Side-chain replacements in a minibinder against a Bacillota dephospho-CoA kinase/protein folding accessory domain-containing protein

Target sequence: MTTIFVRINHIGSTSVEGLIAKPTIDILLELPKDYAVNDIAQLLQNDEWILMQKDDKQRTLDLGKGYTPNGFAEKVYHLHVKPLGDWNELYFRDYLRQYPNVARQYEALKLGLKEYFEHNRDAYTYAKSDFVMEQSQKAKLEFAGRYLPPEH

Starting binder, 90 residues: SFDFSPEGVKKMLKLVKELKEIRADEDTSDRDKFLVTVILGMLKIYRRKQKLLKKLFKKNGGKKKKINFEISDDYLNEQIEKIIEKWRNR

Backbone model:
Amino acid sequence: MTTIFVRINHIGSTSVEGLIAKPTIDILLELPKDYAVNDIAQLLQNDEWILMQKDDKQRTLDLGKGYTPNGFAEKVYHLHVKPLGDWNELYFRDYLRQYPNVARQYEALKLGLKEYFEHNRDAYTYAKSDFVMEQSQKAKLEFAGRYLPPEH
Amino acid sequence: SFDFSPEGVKKMLKLVKELKEIRADEDTSDRDKFLVTVILGMLKIYRRKQKLLKKLFKKNGGKKKKINFEISDDYLNEQIEKIIEKWRNR
């Protein structure tokens, strides 16, 4: 019997306790590398997810949920669908959880950048992405292999 | 990890029921309600994956496969276990 591996994780700032965050629950859903991207996107949209972005090159989907006829839900979900991989988001989450000083640096960076670049979202996103990439690389070195997908 | 068998689904539905009771209880802290909300969101996506699996199986020549669905968050899993234990012992 062949087993298909699927992985789901809480990621992003709300996955690190005590870190200042928007009330957005980021979920990473990893599917087999050959998953049918368009079929999955349609299936999720039929289940009340709003497709926000589809990247055909990377074979990823980004969807939102939490808008209701009664206004906004208390939490907004962002679902990130990706092929099974060794994704930085998981290592970054674990690194911030393990090193509260790094989590505080990230928080201070976000607050300082938000105040400085309030009307320039591209510059804010770029500077934040540099920090995330640097710490994710450190995390991958320290936690090497932790999120490698299992073999067939 | 969660298994797709009827036994695994029964276990998951019992877990969902208990987590909903915990979230509804006025004595449950906001922190615990939040973590329960996160795991319930993940389990809802898990429950929907029947159609997902059907699409995957069609791609692989229509053969049915066992699906290993894993919540790979040891921290969240540990915290949820602690929340459930606290609830049961209240």

The site is a stretch of the target's β-sheet and its neighboring helices and loops. The binder's strand pairs with the target backbone from Thr2 to Ile8, while its second helix covers target Ile8, His10, Ile25 and Ile27. Target Glu17, Asp47, Arg93 and Arg97 supply salt bridges. All structures and effects described here are model predictions that have not been checked by experiment.

The first variant combines K65A, in a binder loop, with F69I, in the strand, and its predicted affinity is lower than that of the start. Ala65 still touches target Ile4, but Ile69 reaches only Val6, whereas Phe69 also covers Ile8 and Leu29. Backbone hydrogen bonds from binder Ser72 and Asp73 disappear too. Poorer hydrophobic coverage may be responsible, although the replacements are not separated. The start remains the running best.

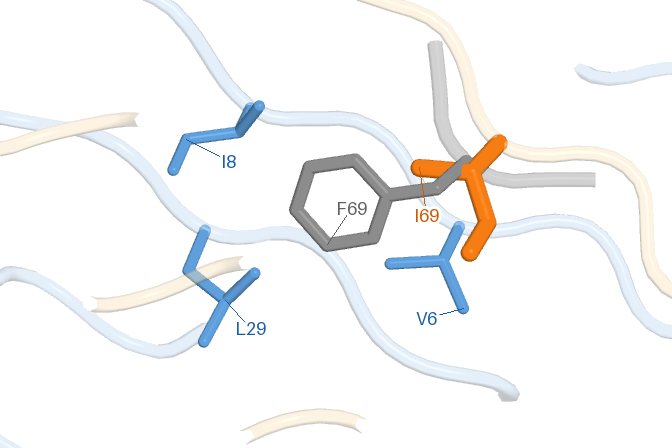
F69I with target Val6, Ile8 and Leu29, showing the old side chain in gray, the new one in orange and target residues in blue. These views use one predicted model apiece and draw its polar contacts as dashes; the discussion ignores those that don't recur across predictions.

F34Y, in the second helix, and N68G, in the strand, are together predicted to be very harmful. Phe34 lies against target His10, Thr14, Ile25 and Lys75; Tyr34 retains only Ile25. Gly68 preserves the strand pairing but loses contact with target Phe5, and binder Thr37 and Ser72 lose backbone hydrogen bonds. The added hydroxyl may fit poorly, or glycine may loosen the strand.

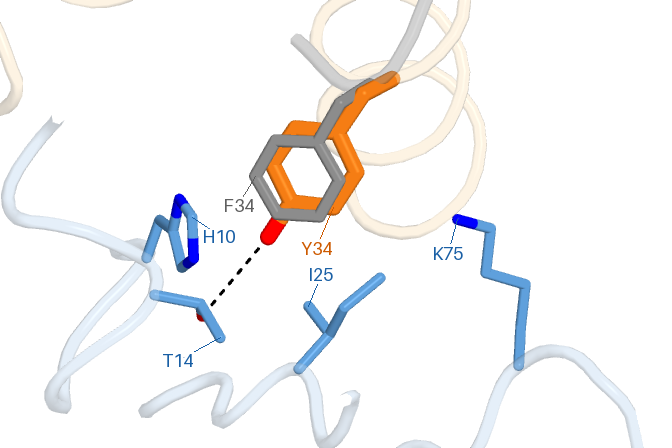
F34Y with target His10, Thr14, Ile25 and Lys75.

With R31E in the second helix and I71D in the loop after the strand, predicted affinity is much lower. The variant cannot be placed reliably on the target. Arg31 had paired with target Glu17 and Ile71 had touched target Ile8, so like-charge repulsion and a carboxylate beside a hydrophobic residue are both plausible causes.

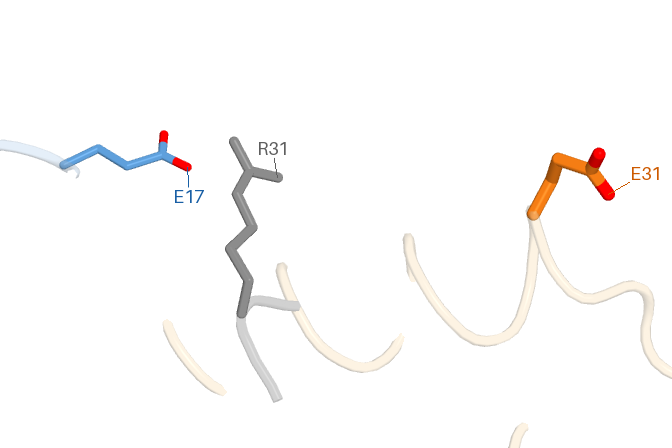
R31E near target Glu17, with the variant overlaid on the earlier design's pose.

N68K, in the strand, and Y75W, in the third helix, are jointly predicted to stabilize the complex. Lys68 keeps the asparagine's backbone bonds to target Ile4 and Val6 and its contact with Phe5. Tyr75 hydrogen-bonds to target Glu17 and rests on Arg97, whereas Trp75 lies against both. The broader ring may more than repay the lost hydrogen bond, but either replacement could contribute. This variant becomes the running best.

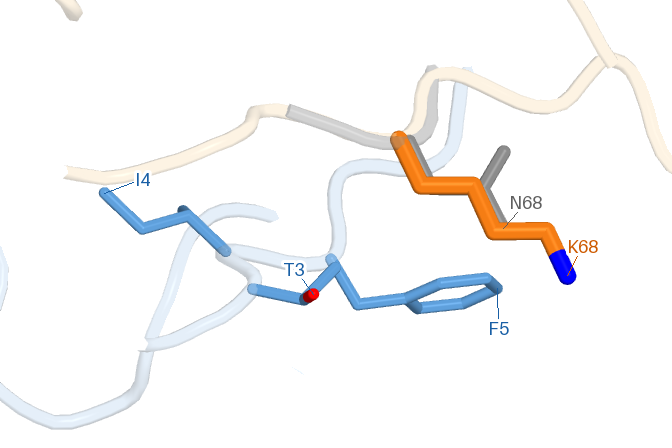
N68K with target Thr3, Ile4 and Phe5.

The predicted effect of L52V, in the second helix, with D73Q, in the loop after the strand, is strongly negative. No dependable binding geometry emerges. Leu52 had rested on target Leu43, which the shorter valine may not reach, and neutral glutamine cannot reproduce the salt bridges from Asp73 to target Arg93 and Arg97.

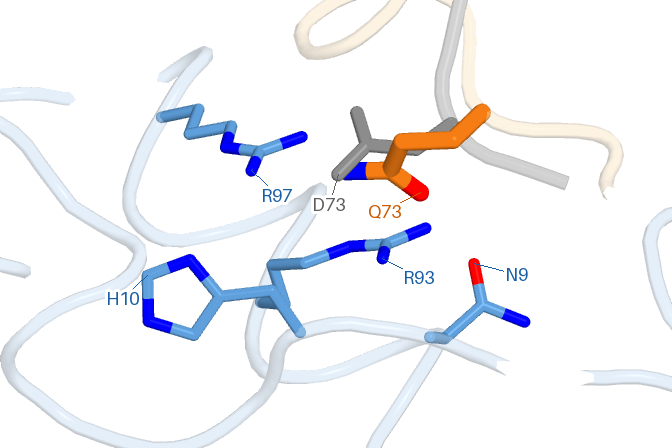
D73Q near target Asn9, His10, Arg93 and Arg97, with the variant overlaid on the earlier design's pose.

L56I alone, in the second helix, is predicted to destabilize the complex greatly. Leu56 only grazes target Asp39 and Ile40, while Ile56 sits against Ile40 and Leu43. Elsewhere, binder Phe34 leaves target Lys75 and binder Ile67 leaves target Ile4. These shifts do not readily explain so large a loss, though isoleucine's β-branch may suit the helix less well.

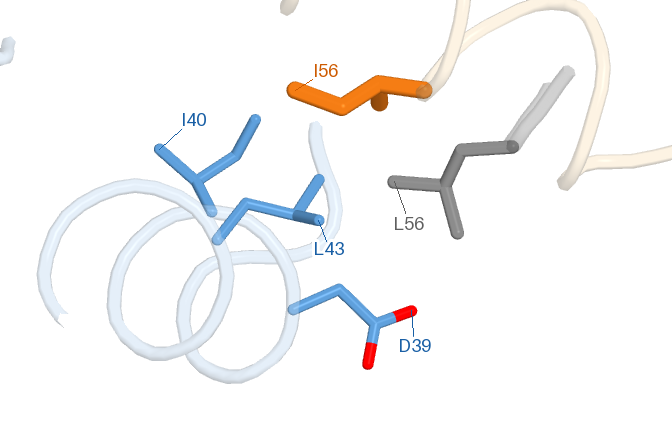
L56I with target Asp39, Ile40 and Leu43.

Combining L56H with the loop replacement I71Q also gives much lower predicted affinity. His56 meets target Ile40 and Leu43, and Gln71 keeps the contact with Ile8. Binder Arg31, Ile45 and Tyr46 gain contacts, but Phe34 comes away from target His10, Ile25 and Lys75. As with isoleucine, closer contact at position 56 accompanies losses farther along the helix, suggesting that the helix is displaced.

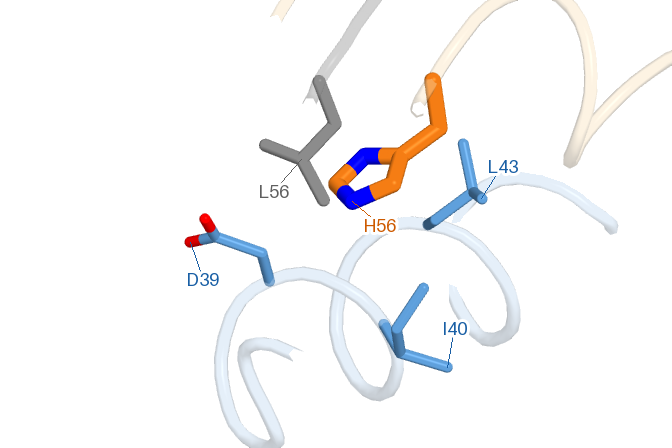
L56H with target Asp39, Ile40 and Leu43.

M42F and L56K, both in the second helix, are predicted to be highly harmful as a pair. The model finds no convincing placement. Flexible Met42 had fitted among target Ile8, Asn9, His10 and Ile27, where a rigid ring may not, and Lys56 would bring a charge near target Ile40. The blame cannot be divided between them.

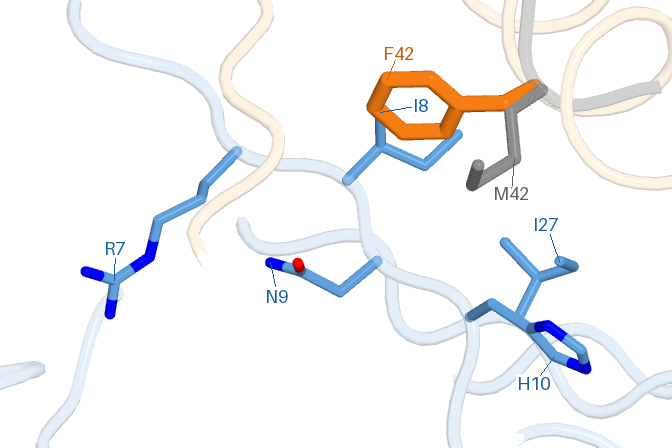
M42F near target Arg7, Ile8, Asn9, His10 and Ile27, with the variant overlaid on the earlier design's pose.

For K66N, in the strand, together with D73Q, the predicted effect is large and negative, again without a reliable complex. Lys66 had touched target Met1 and paired through its backbone with Thr2 and Ile4, which asparagine could in principle still do. Both variants carrying D73Q fare badly, pointing to the lost arginine salt bridges without proving the case.

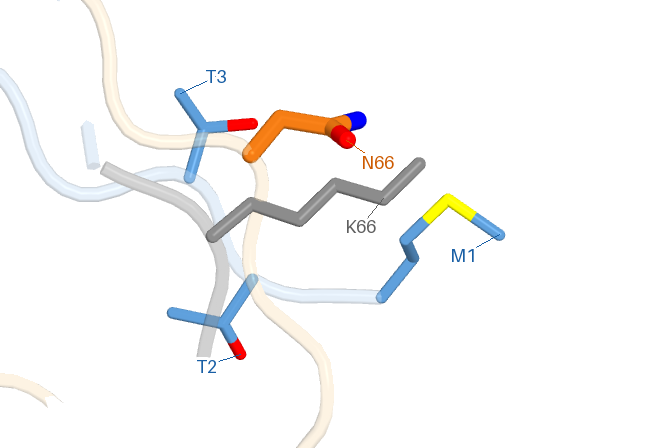
K66N with target Met1, Thr2 and Thr3.

Y46M alone, in the second helix, is predicted to be helpful. Tyr46 has no consistent partner, whereas Met46 settles against target Val6 and Ile8. A flexible, nonpolar chain probably reaches this hydrophobic surface more easily than the ring does, outweighing the loss of contact between binder Phe34 and target Lys75. The running best now includes Met46.

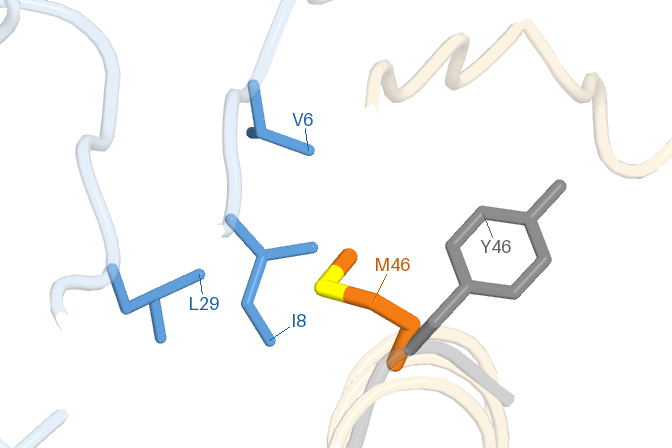
Y46M with target Val6, Ile8 and Leu29.

Predicted affinity is higher with K49V, in the second helix, and E70L, in the strand. Lys49 brushes target Leu44; Val49 instead lies lightly against Leu29, Leu31 and Leu43. Leu70 retains the glutamate's backbone bonds to target Val6 and Ile8 and its contact with Phe5, and adds packing on Arg7. Binder Ile45 gains target Ile27 and Leu79, although binder Ile67 and Phe69 lose contacts and binder Lys44 nears the like-charged target Lys65. Removing charges from largely nonpolar surroundings may account for the gain, and both replacements join the running best.

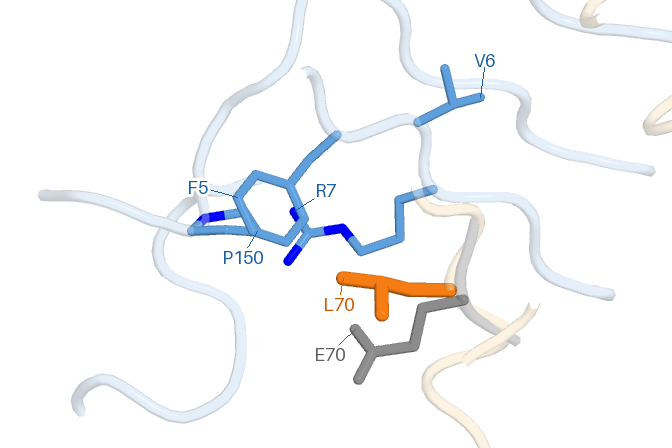
E70L with target Phe5, Val6, Arg7 and Pro150.

I71Q with W75P, in the third helix, is predicted to destabilize the complex. Gln71 touches target Ile8 more closely than Ile71 does, and binder Thr37 gains a backbone bond to target Tyr77. Pro75, however, hardly reaches target Arg97 and gives up Glu17. Losing the tryptophan's broad surface is a likely cause, though glutamine may share responsibility.

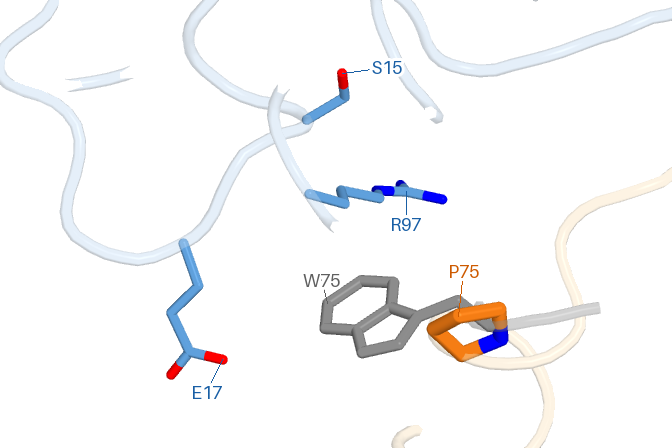
W75P with target Ser15, Glu17 and Arg97.

R31K and D73E preserve both charges, yet their predicted effect is strongly negative. Lys31 still pairs with target Glu17. Glu73 still bridges Arg93 and Arg97, and adds contacts with target Asn9 and His10, including a hydrogen bond to the His10 backbone. Meanwhile, binder Met42 loses His10 and binder Ser72 loses its bond to Asn9. The longer acid may crowd its neighbors, as glutamine might also do, but Lys31 is not excluded as a cause.

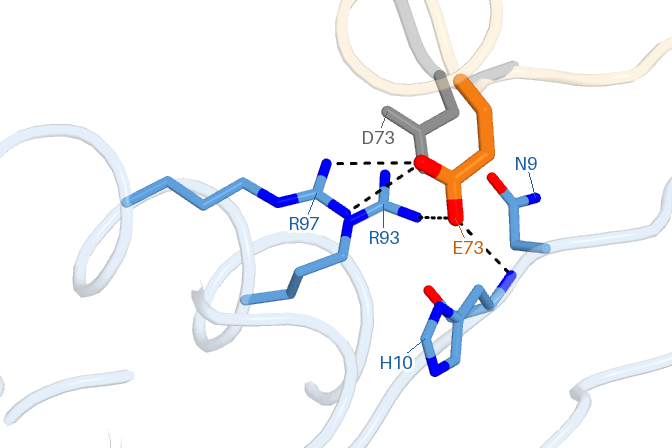
D73E with target Asn9, His10, Arg93 and Arg97.

L35N, in the second helix, and L70I are predicted to be harmless, with no clear gain. Asn35 loses the leucine's marginal contact with target Glu17, against which binder Arg31 now packs. Ile70 drops target Arg7 but keeps Phe5 and the strand pairing, suggesting that the Arg7 contact is dispensable. The running best is unchanged.

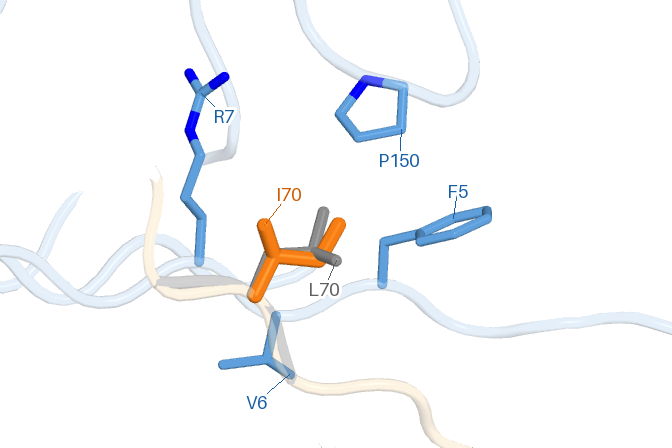
L70I with target Phe5, Val6, Arg7 and Pro150.

T37V, in the second helix, leaves predicted affinity about the same. Thr37 skims target Tyr77, and the similarly sized Val37 skims Ile25, Lys75 and Tyr77. Such light contact probably makes the hydroxyl unimportant, and the replacement is not carried forward.

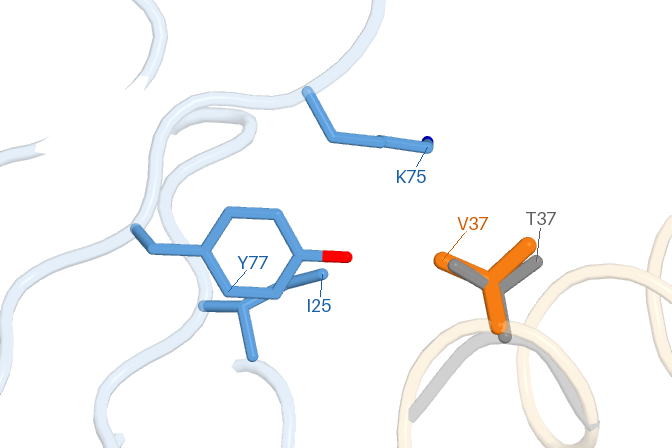
T37V with target Ile25, Lys75 and Tyr77.

The best design overall carries Y46M, K49V, N68K, E70L and Y75W. Its interface is modelled with confidence, and its predicted affinity is much higher than that of the start.

Final binder: SFDFSPEGVKKMLKLVKELKEIRADEDTSDRDKFLVTVILGMLKIMRRVQKLLKKLFKKNGGKKKKIKFLISDDWLNEQIEKIIEKWRNR

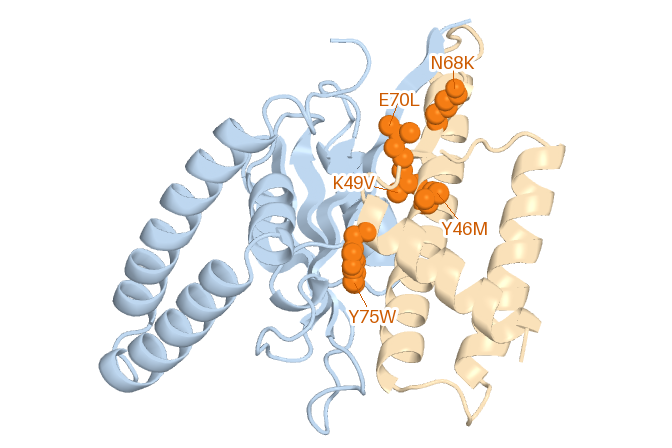
The final complex, with the target in pale blue, the binder in pale orange and side chains that differ from the start as orange spheres.

Against this target, the predictions favor a binder strand paired through positions 66, 68 and 70, with Phe69 over target Val6 and a nonpolar side chain at 70 beside target Phe5. They favor a hydrophobic helix face, with binder Phe34, Val38, Met42 and Ile45 covering the sheet, methionine at 46, valine at 49, and leucines at 52 and 56. At the charged edge they favor binder Arg31 opposite target Glu17, Asp73 opposite target Arg93 and Arg97, and a large aromatic residue at 75. Binder positions 35 and 37 appear tolerant.

The predictions argue against replacing binder Leu56, even with isoleucine, and against neutralizing or lengthening Asp73, reversing the charge at 31, making 71 polar, or shrinking 69 or 75. Only the Leu56 preference and the benefit of Met46 among these rest on single replacements; the other preferences are inferred from paired changes or modelled contacts.